# Mutational analysis of a nanobody designed against a lipocalin-like protein

The target is a lipocalin-like protein from Nocardiaceae.

Target sequence: MSEPSSIIGTWFHSYEEDTDTARVYRPRGFPFPRSRGRPGFEFRQDGTYVEYDGGPDDRGRARVGQWQDLGDGRVRTVLPEADPTPHVRTVLSVDDEVLTLDGP

Starting nanobody (VHH), numbered sequentially along the chain: QLQLQESGPGLVKPSETLSLTCTVSGGSVSTLVYSWGWIRQPPGKGLEWIGHILGSLRPKYNPSLENRVTISVDTSKNQFSLKLSSVTAADTAVYYCARMDGRRKTFDHRGQGTLVTVSS

Computed backbone of the complex, before any changes:
């Protein structure tokens, strides 16, 4: 049985898989190639959003803000301390192995 | 309070399409937090996952059924639906709609269920 999908969880940027129009993210534990930094983010069920600035040993800083499900495949995030400007991203697809957002 | 209610015909003729609708209240079918799915239990057998959908994204289906199943969402009515084509007696079952937790991989709410009998 295939597992149910959800945006909830922690996702790390798999920039090696990016396309011109899409950014690809993989869950914690994915066998990424060695890199100097692996930024990521977390969507929590209570509306908390965490952004990780990445590092080879997970020693990067985490910035905490909020996210909102806009109800049409889009999400809004804000990191009030770092950048108070809200950002809206479109979720293109998600399953238990990959999250894809629309590109820049 | 979240509630899910199945609706649709309880009798379907062989070779026709089984069609069910789940009406959701107290939650939104368009959320990206929970998937919405269909499961069934044939007489004397265990539960079988049919498929699920997250918001308006592409549905996921049980491979054994995927050539006959369609799951869709109507956000304006806060409903999601199941169509299962070319039914046979083997498709007789109690059908449930459910909210599915993708991270816990469990059903945390389901409807009361509706019996669908495939008979000539």
């Amino acid at each position: 049985m295939s597992e149910p999908s959800s945006i909830i969880g922690t996702w790390f940027h798999s920039y090696e898989e990016d396309t011109d129009t899409a950014r690809v993210y993989r869950p914690r534990g994915f066998p990424f190639p060695r890199s100097r930094g692996r930024p990521g983010f977390e969507f929590r069920q209570d509306g908390t959003y965490v952004e990780y600035d990445g590092g080879p040993d997970d020693r990067g800083r985490a910035r905490v803000g909020q996210w909102q499900d806009l109800g049409d495949g889009r999400v809004r995030t804000v990191l009030p301390e770092a950048d108070p400007t809200p950002h809206v991203r479109t979720v293109l697809s998600v399953d238990d192995e990959v999250l894809t957002l629309d590109g820049p | 309070q979240l509630q899910l209610q199945e609706s649709g015909p309880g009798l379907v003729k062989p070779s026709e399409t089984l069609s069910l609708t789940c009406t959701v209240s107290g939650g939104s079918v368009s959320t990206l937090v929970y998937s919405w799915g269909w499961i069934r239990q044939p007489p004397g057998k265990g539960l079988e996952w049919i498929g699920h959908i997250l918001g308006s994204l592409r549905p996921k289906y049980n491979p054994s059924l995927e050539n006959r199943v369609t799951i869709s969402v109507d956000t304006s009515k806060n409903q999601f639906s199941l169509k299962l084509s070319s039914v046979t007696a083997a498709d007789t079952a109690v059908y449930y709609c459910a909210r599915m937790d993708g991270r816990r991989k469990t059903f945390d709410h389901r409807g009361q269920g509706t019996l669908v009998t495939v008979s000539s």

All structures and changes in binding described here come from computation, not from experiment.

## Round 1: M100W

In the prediction, M100W seems to hurt binding. The binder's Met100, in CDR3, rests against target Pro4, and tryptophan does the same without finding another partner. The rigid indole probably fits this spot less well than flexible methionine. The starting sequence remains the working design.

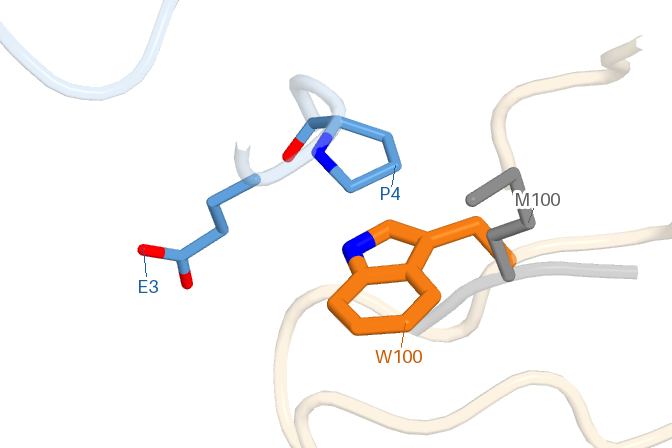
M100W beside target Glu3 and Pro4, with the old side chain in gray, the new one in orange and target residues in blue. Only one of the repeated predictions is pictured each time, with dashes for its possible hydrogen bonds; some don't hold up in repeat predictions, and the text doesn't count them.

## Round 2: L32H

Taken alone, the L32H variant is expected to bind far less tightly than the working design. Leu32 of CDR1 lies against target Ile7, Asp69, Gly73 and Val91, while its backbone hydrogen-bonds to the Ile7 backbone and to Asp69. With histidine, the binder cannot be placed reliably on the target. A polar ring is likely a poor match for this largely hydrophobic patch, and Leu32 stays.

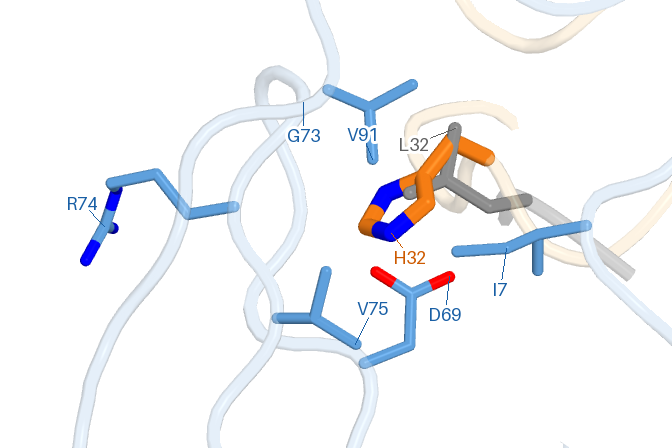
L32H among target Ile7, Asp69, Gly73, Arg74, Val75 and Val91.

## Round 3: S35H

Applied to this binder, S35H is predicted to be detrimental to binding. Ser35 of CDR1 hydrogen-bonds to the backbone of target Ser5. Histidine keeps that bond and presses against target Ser5 and Ser6, but the binder shifts: its Trp49 leaves target Met1 and Ser2, and its Leu54 leaves Ser5. The ring appears too large for the space and is not adopted.

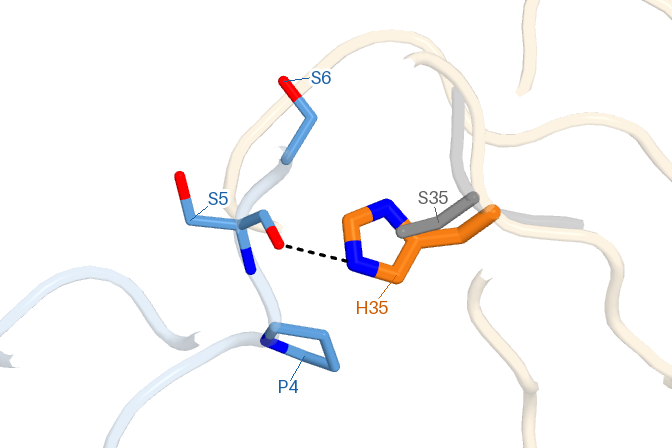
S35H with target Pro4, Ser5 and Ser6.

## Round 4: K105Y

Against the working design, K105Y gives roughly equivalent predicted binding. Lys105 of CDR3 contacts target Glu3, whereas tyrosine spreads across Met1, Ser2 and Glu3. The broader contact may only offset the loss of a positive charge near the glutamate. The working design keeps lysine.

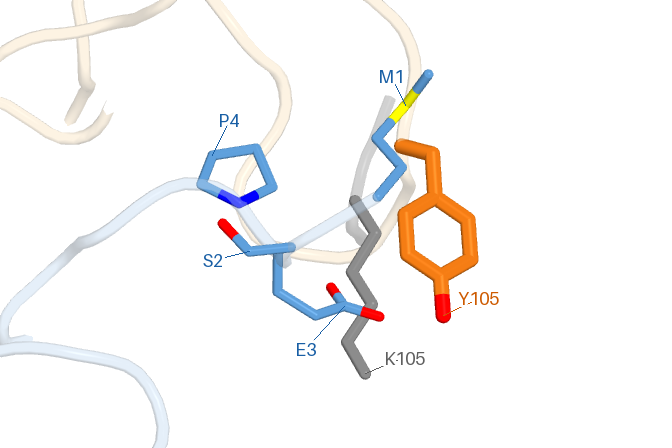
K105Y alongside target Met1, Ser2, Glu3 and Pro4.

## Round 5: V33P

Relative to the working design, V33P greatly weakens the modelled association. Val33 of CDR1 makes a backbone hydrogen bond to target Ser6 and nestles against Ile8, Gln45 and Trp67. The variant yields no dependable binding geometry and is dropped. Proline lacks an amide hydrogen and restricts the backbone, so it plausibly distorts a stretch that binds through its main chain.

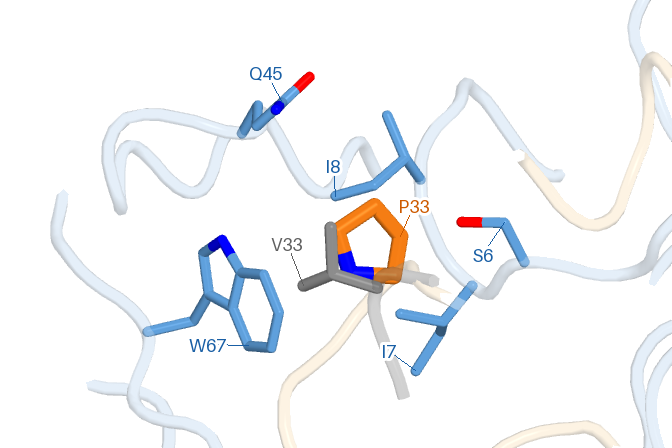
V33P laid onto the earlier design's pose, with target Ser6, Ile7, Ile8, Gln45 and Trp67.

## Round 6: S30N

S30N seems to help binding, as computed. Ser30 of CDR1 touches target Gly71 and hydrogen-bonds to its backbone. Asparagine still touches Gly71 but bonds instead to both the backbone and the side chain of target Asp72. Its longer reach and its amide, which can donate and accept hydrogen bonds, probably suit this acidic loop. S30N enters the working design.

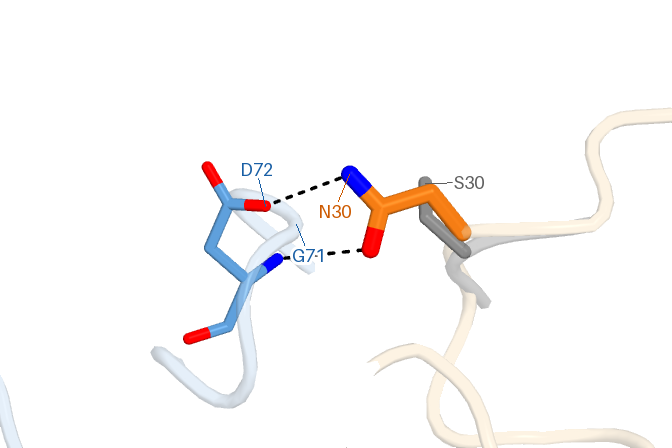
S30N next to target Gly71 and Asp72.

## Round 7: T106Y

On its own, the T106Y variant is expected to bind about as tightly as the working design. Thr106 of CDR3 only grazes target Pro4, and tyrosine forms no lasting contact. The position appears too peripheral for a larger side chain to matter, and threonine stays.

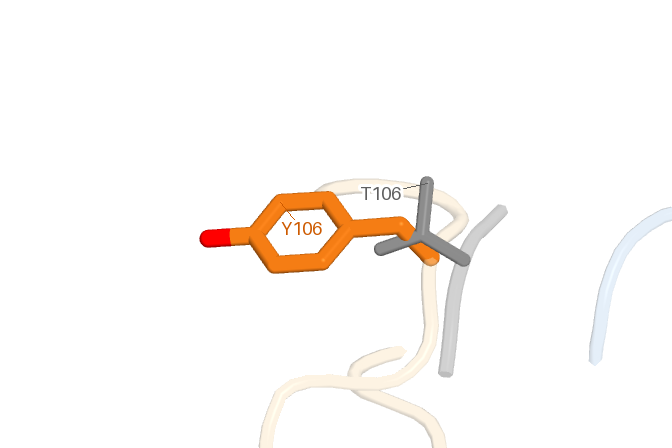
T106Y, with no target residue near enough to be drawn.

## Round 8: S56T

In this binder, S56T is predicted to benefit binding. Ser56 of CDR2 lies just within reach of target Asp72 and Gly73, while threonine settles against Asp72. The added methyl group may fill a small gap or steady the binder loop without sacrificing the hydroxyl. The working design becomes S30N+S56T.

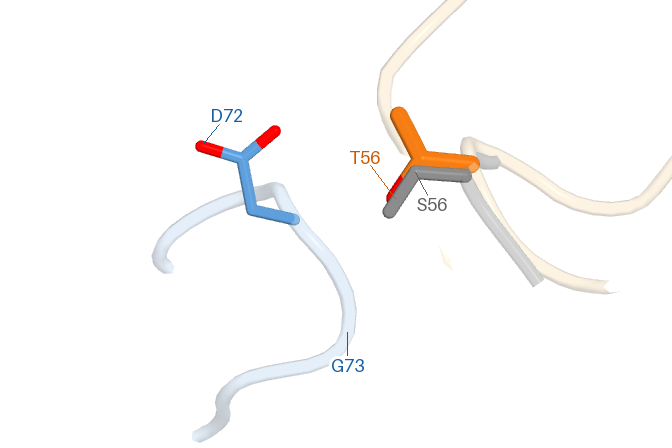
S56T beside target Asp72 and Gly73.

## Round 9: D101F

Compared with the working design, D101F gives stronger predicted binding. Asp101 of CDR3 has no stable partner on the target, but phenylalanine lies against target Ile8 and Gln45. Elsewhere, binder Val33 gives up Gln45 and binder Lys105 gains target Met1. Replacing a carboxylate with a ring that covers hydrophobic Ile8 is the likely advantage. D101F is carried forward with S30N+S56T.

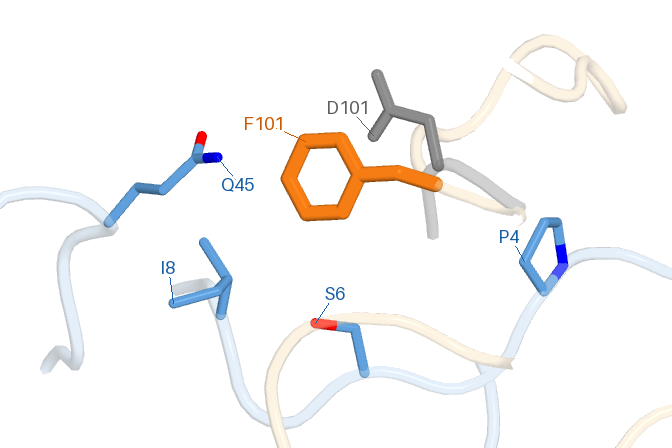
D101F with target Pro4, Ser6, Ile8 and Gln45.

## Round 10: G102R

G102R appears to impair binding in the model. Like the glycine it replaces in CDR3, arginine only brushes target Glu3 and Pro4, and the binder's neighboring Phe101 loses target Gln45. Glycine may allow a loop shape that a bulky side chain disturbs, and it is retained.

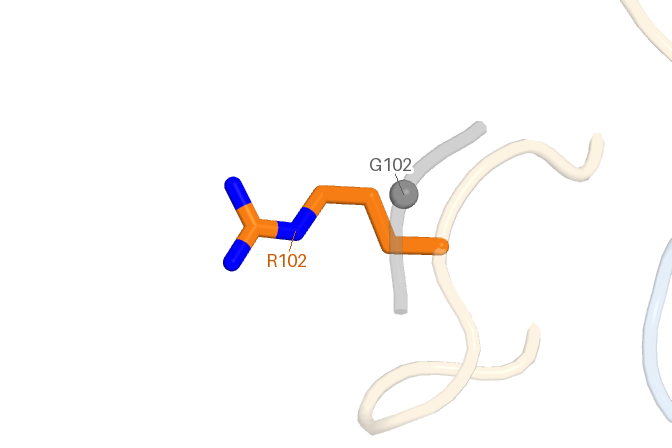
G102R, with no target residue close enough to appear.

## Round 11: S35P

By itself, the S35P variant is expected to bind less tightly than the working design. Proline touches target Ser5 but cannot supply serine's hydrogen bond to that residue's backbone. Binder Val33 trades target Trp67 for Gln45, and binder Trp49 and Leu54 lose target Met1 and Ser5, respectively. Together with S35H, this suggests that the position needs both compactness and a hydrogen bond. Serine stays.

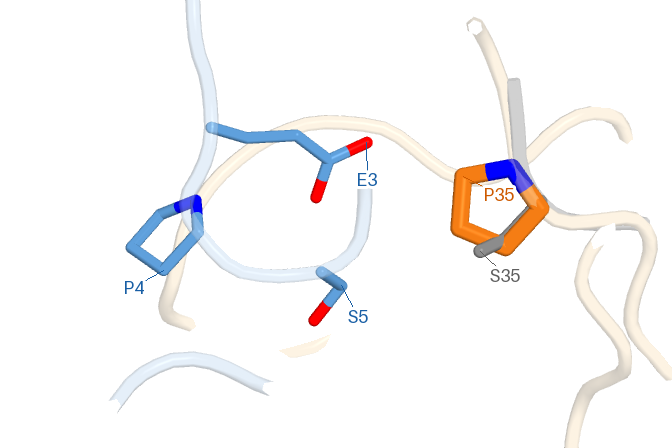
S35P near target Glu3, Pro4 and Ser5.

## Round 12: V33Q

Introduced into this binder, V33Q is predicted to be highly detrimental. Glutamine keeps target Trp67 and hydrogen-bonds to Gln45, but valine's contact with Ile8 and backbone bond to Ser6 disappear. Binder Leu54 and Leu57 pick up target Val94 and Ser93, while binder Trp49 loses target Met1 and binder His52 and Met100 lose target Pro4. The longer, polar side chain apparently unsettles a fit suited to valine, and it is discarded.

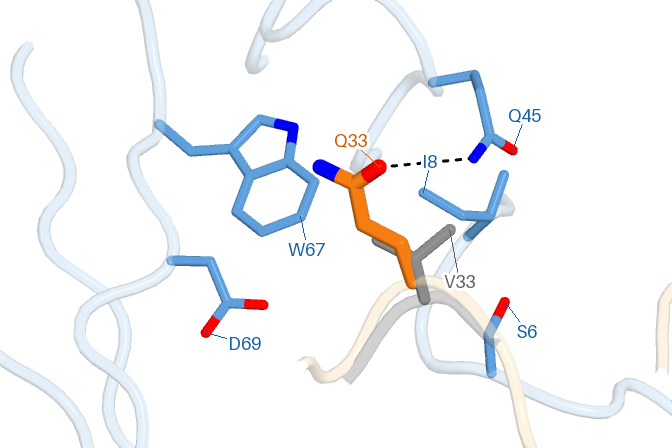
V33Q among target Ser6, Ile8, Gln45, Trp67 and Asp69.

## Round 13: Y34E

Set against the working design, Y34E is computed to bind much more weakly. Tyr34 of CDR1 hydrogen-bonds to target Gln45, whereas glutamate makes no persistent contact. Binder Lys105 also loses target Met1, although binder Leu57 gains target Ser93. Glutamate may be too short to replace tyrosine, and its charge may be unwelcome on an acidic target. Tyr34 is kept.

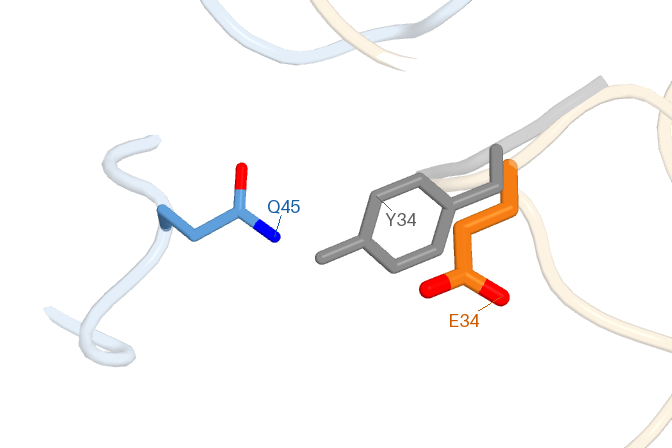
Y34E with target Gln45.

## Round 14: S35A

Relative to the working design, S35A weakens the predicted association. Alanine removes the hydroxyl, and the hydrogen bond to the backbone of target Ser5 gives way to a marginal contact. With no other contacts changing, this is the clearest sign that the bond matters and that small size alone is insufficient. Ser35 remains in the binder.

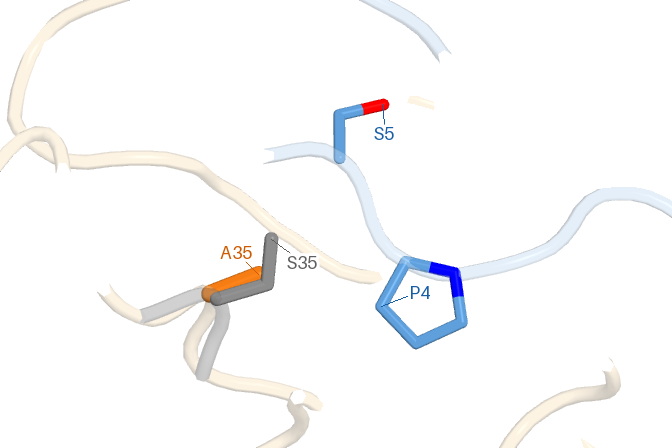
S35A beside target Pro4 and Ser5.

## Round 15: G102L

As modelled, G102L seems to hurt binding severely. Glycine only skims target Glu3 and Pro4, while leucine reaches Ile8. Binder Val33 regains target Gln45, but binder Leu54 and Lys105 lose target Ser5 and Met1, respectively. As with arginine, bulk here probably costs CDR3 a favorable shape, and the new hydrophobic contact does not compensate. The mutation is set aside.

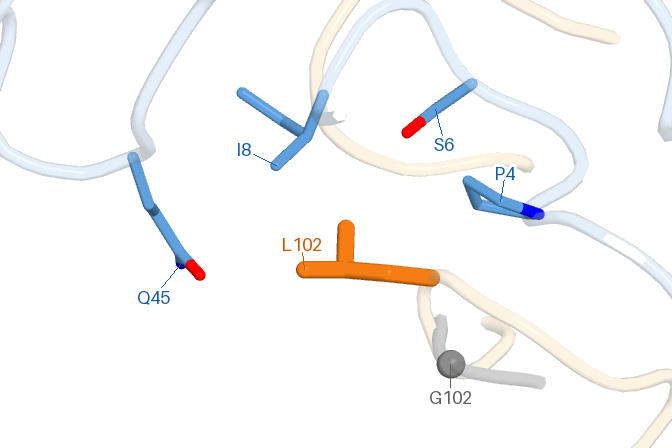
G102L with target Pro4, Ser6, Ile8 and Gln45.

## Round 16: N30L

Taken alone, the N30L variant is predicted to bind far less tightly than the working design. Leucine preserves the contact with target Gly71 but forfeits the hydrogen bonds to Asp72. The backbone of binder Gly102 gains a bond to target Ser5, while binder Trp49 loses target Met1 and binder His52 and Met100 lose target Pro4. Because leucine resembles asparagine in shape, polarity is probably what counts. Asn30 stays.

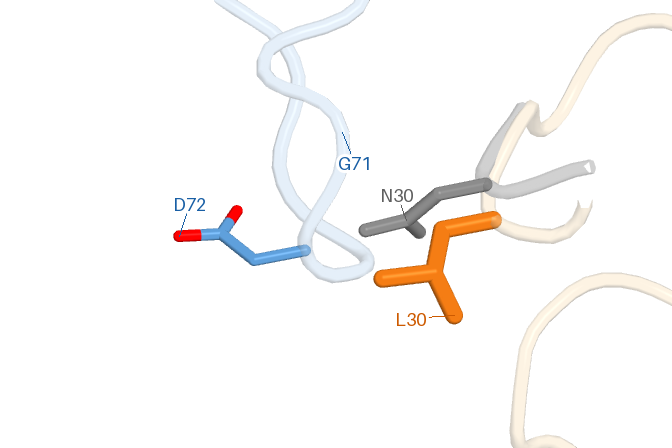
N30L next to target Gly71 and Asp72.

## Round 17: R104S

Applied to this binder, R104S is expected to be unfavorable for binding. Both arginine and serine at this CDR3 position make only glancing contact with target Glu3, so direct contacts do not explain the result. Binder Trp49 again loses target Met1, and binder His52 and Met100 lose target Pro4. Arginine, which is retained, may support the loop or attract Glu3 from a distance.

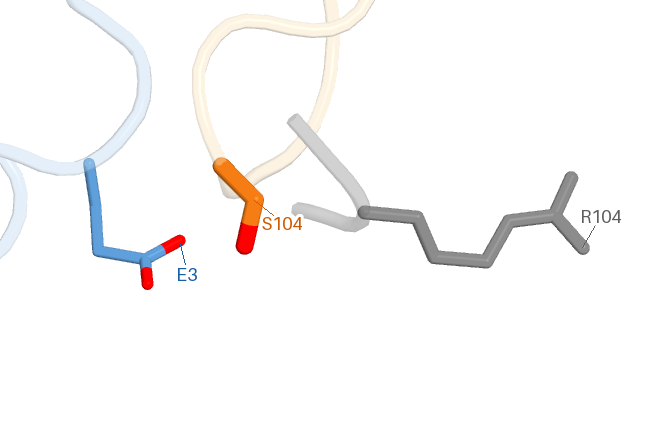
R104S near target Glu3, with the old binder laid onto the new pose.

## Round 18: L54F

Versus the working design, L54F shows much weaker computed binding. Leu54 of CDR2 sits against target Ser5 and Ser6, and phenylalanine adds Val94. However, binder Ser35 loses its bond to the target's Ser5 backbone, and binder Val33 and Trp49 lose target Trp67 and Met1, respectively. The larger ring likely pries the surrounding interface apart, so leucine is kept.

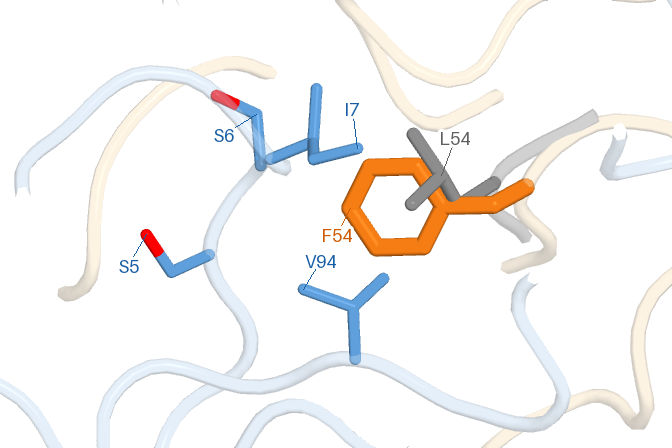
L54F among target Ser5, Ser6, Ile7 and Val94.

## Round 19: K105M

Relative to the working design, K105M loosens the modelled association. Lys105 of CDR3 lies along target Met1 and Glu3, whereas methionine leaves both and scarcely reaches Pro4. Tyrosine, tolerated in the starting design, contacts both residues, so a long side chain with a polar tip may matter more than charge itself. K105M is not adopted.

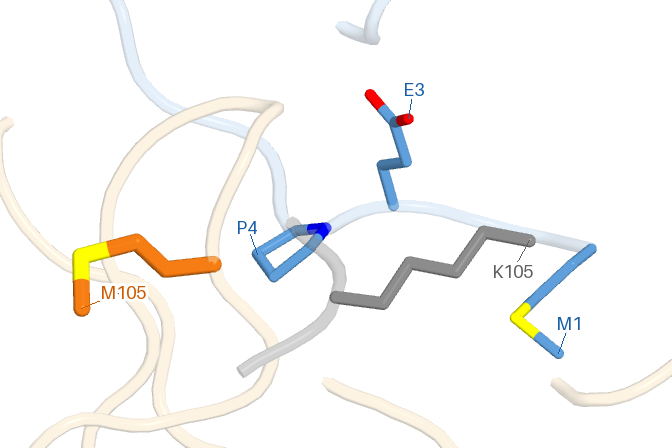
K105M with target Met1, Glu3 and Pro4.

## Final design

The best design is S30N+S56T+D101F. It is predicted to bind far more strongly than the starting nanobody, and its interface is modelled with confidence.

Final sequence: QLQLQESGPGLVKPSETLSLTCTVSGGSVNTLVYSWGWIRQPPGKGLEWIGHILGTLRPKYNPSLENRVTISVDTSKNQFSLKLSSVTAADTAVYYCARMFGRRKTFDHRGQGTLVTVSS

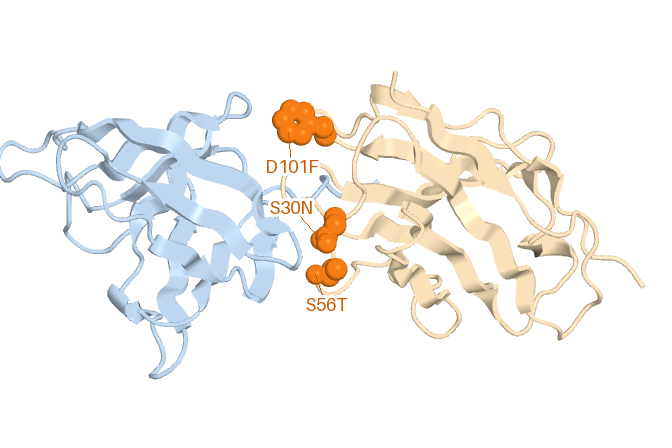
The final complex, with the target in pale blue, the binder in pale orange and the side chains of S30N+S56T+D101F as orange spheres.

## What the target wants from a binder

The predictions favor an interface carried mainly by CDR1. Binder positions 32 and 33 call for aliphatic side chains, leucine against target Ile7 and Val91 and valine against target Ile8 and Trp67, with their backbones free to hydrogen-bond. Polar binder residues flank this core: Asn30 bonds to target Asp72, Thr31 to target Asp69, Tyr34 to target Gln45, and the small Ser35 to the backbone of target Ser5.

In CDR2 and CDR3, the predictions favor leucine at 54, threonine at 56 and phenylalanine at 101, where the ring covers target Ile8. The contact of Thr56 with target Asp72 is not a steady feature of the final model, so the reason for its benefit is uncertain. Near the target's N-terminus, the binder fares best keeping Met100, Gly102, Arg104 and a long, polar-tipped residue at 105.

The changes to avoid are polar residues or proline in the aliphatic core, loss of hydrogen bonding at binder positions 30, 34 and 35, and extra bulk at 35, 54, 100 and 102. On this target, a new local contact is seldom predicted to repay the loss of established contacts along the N-terminal segment.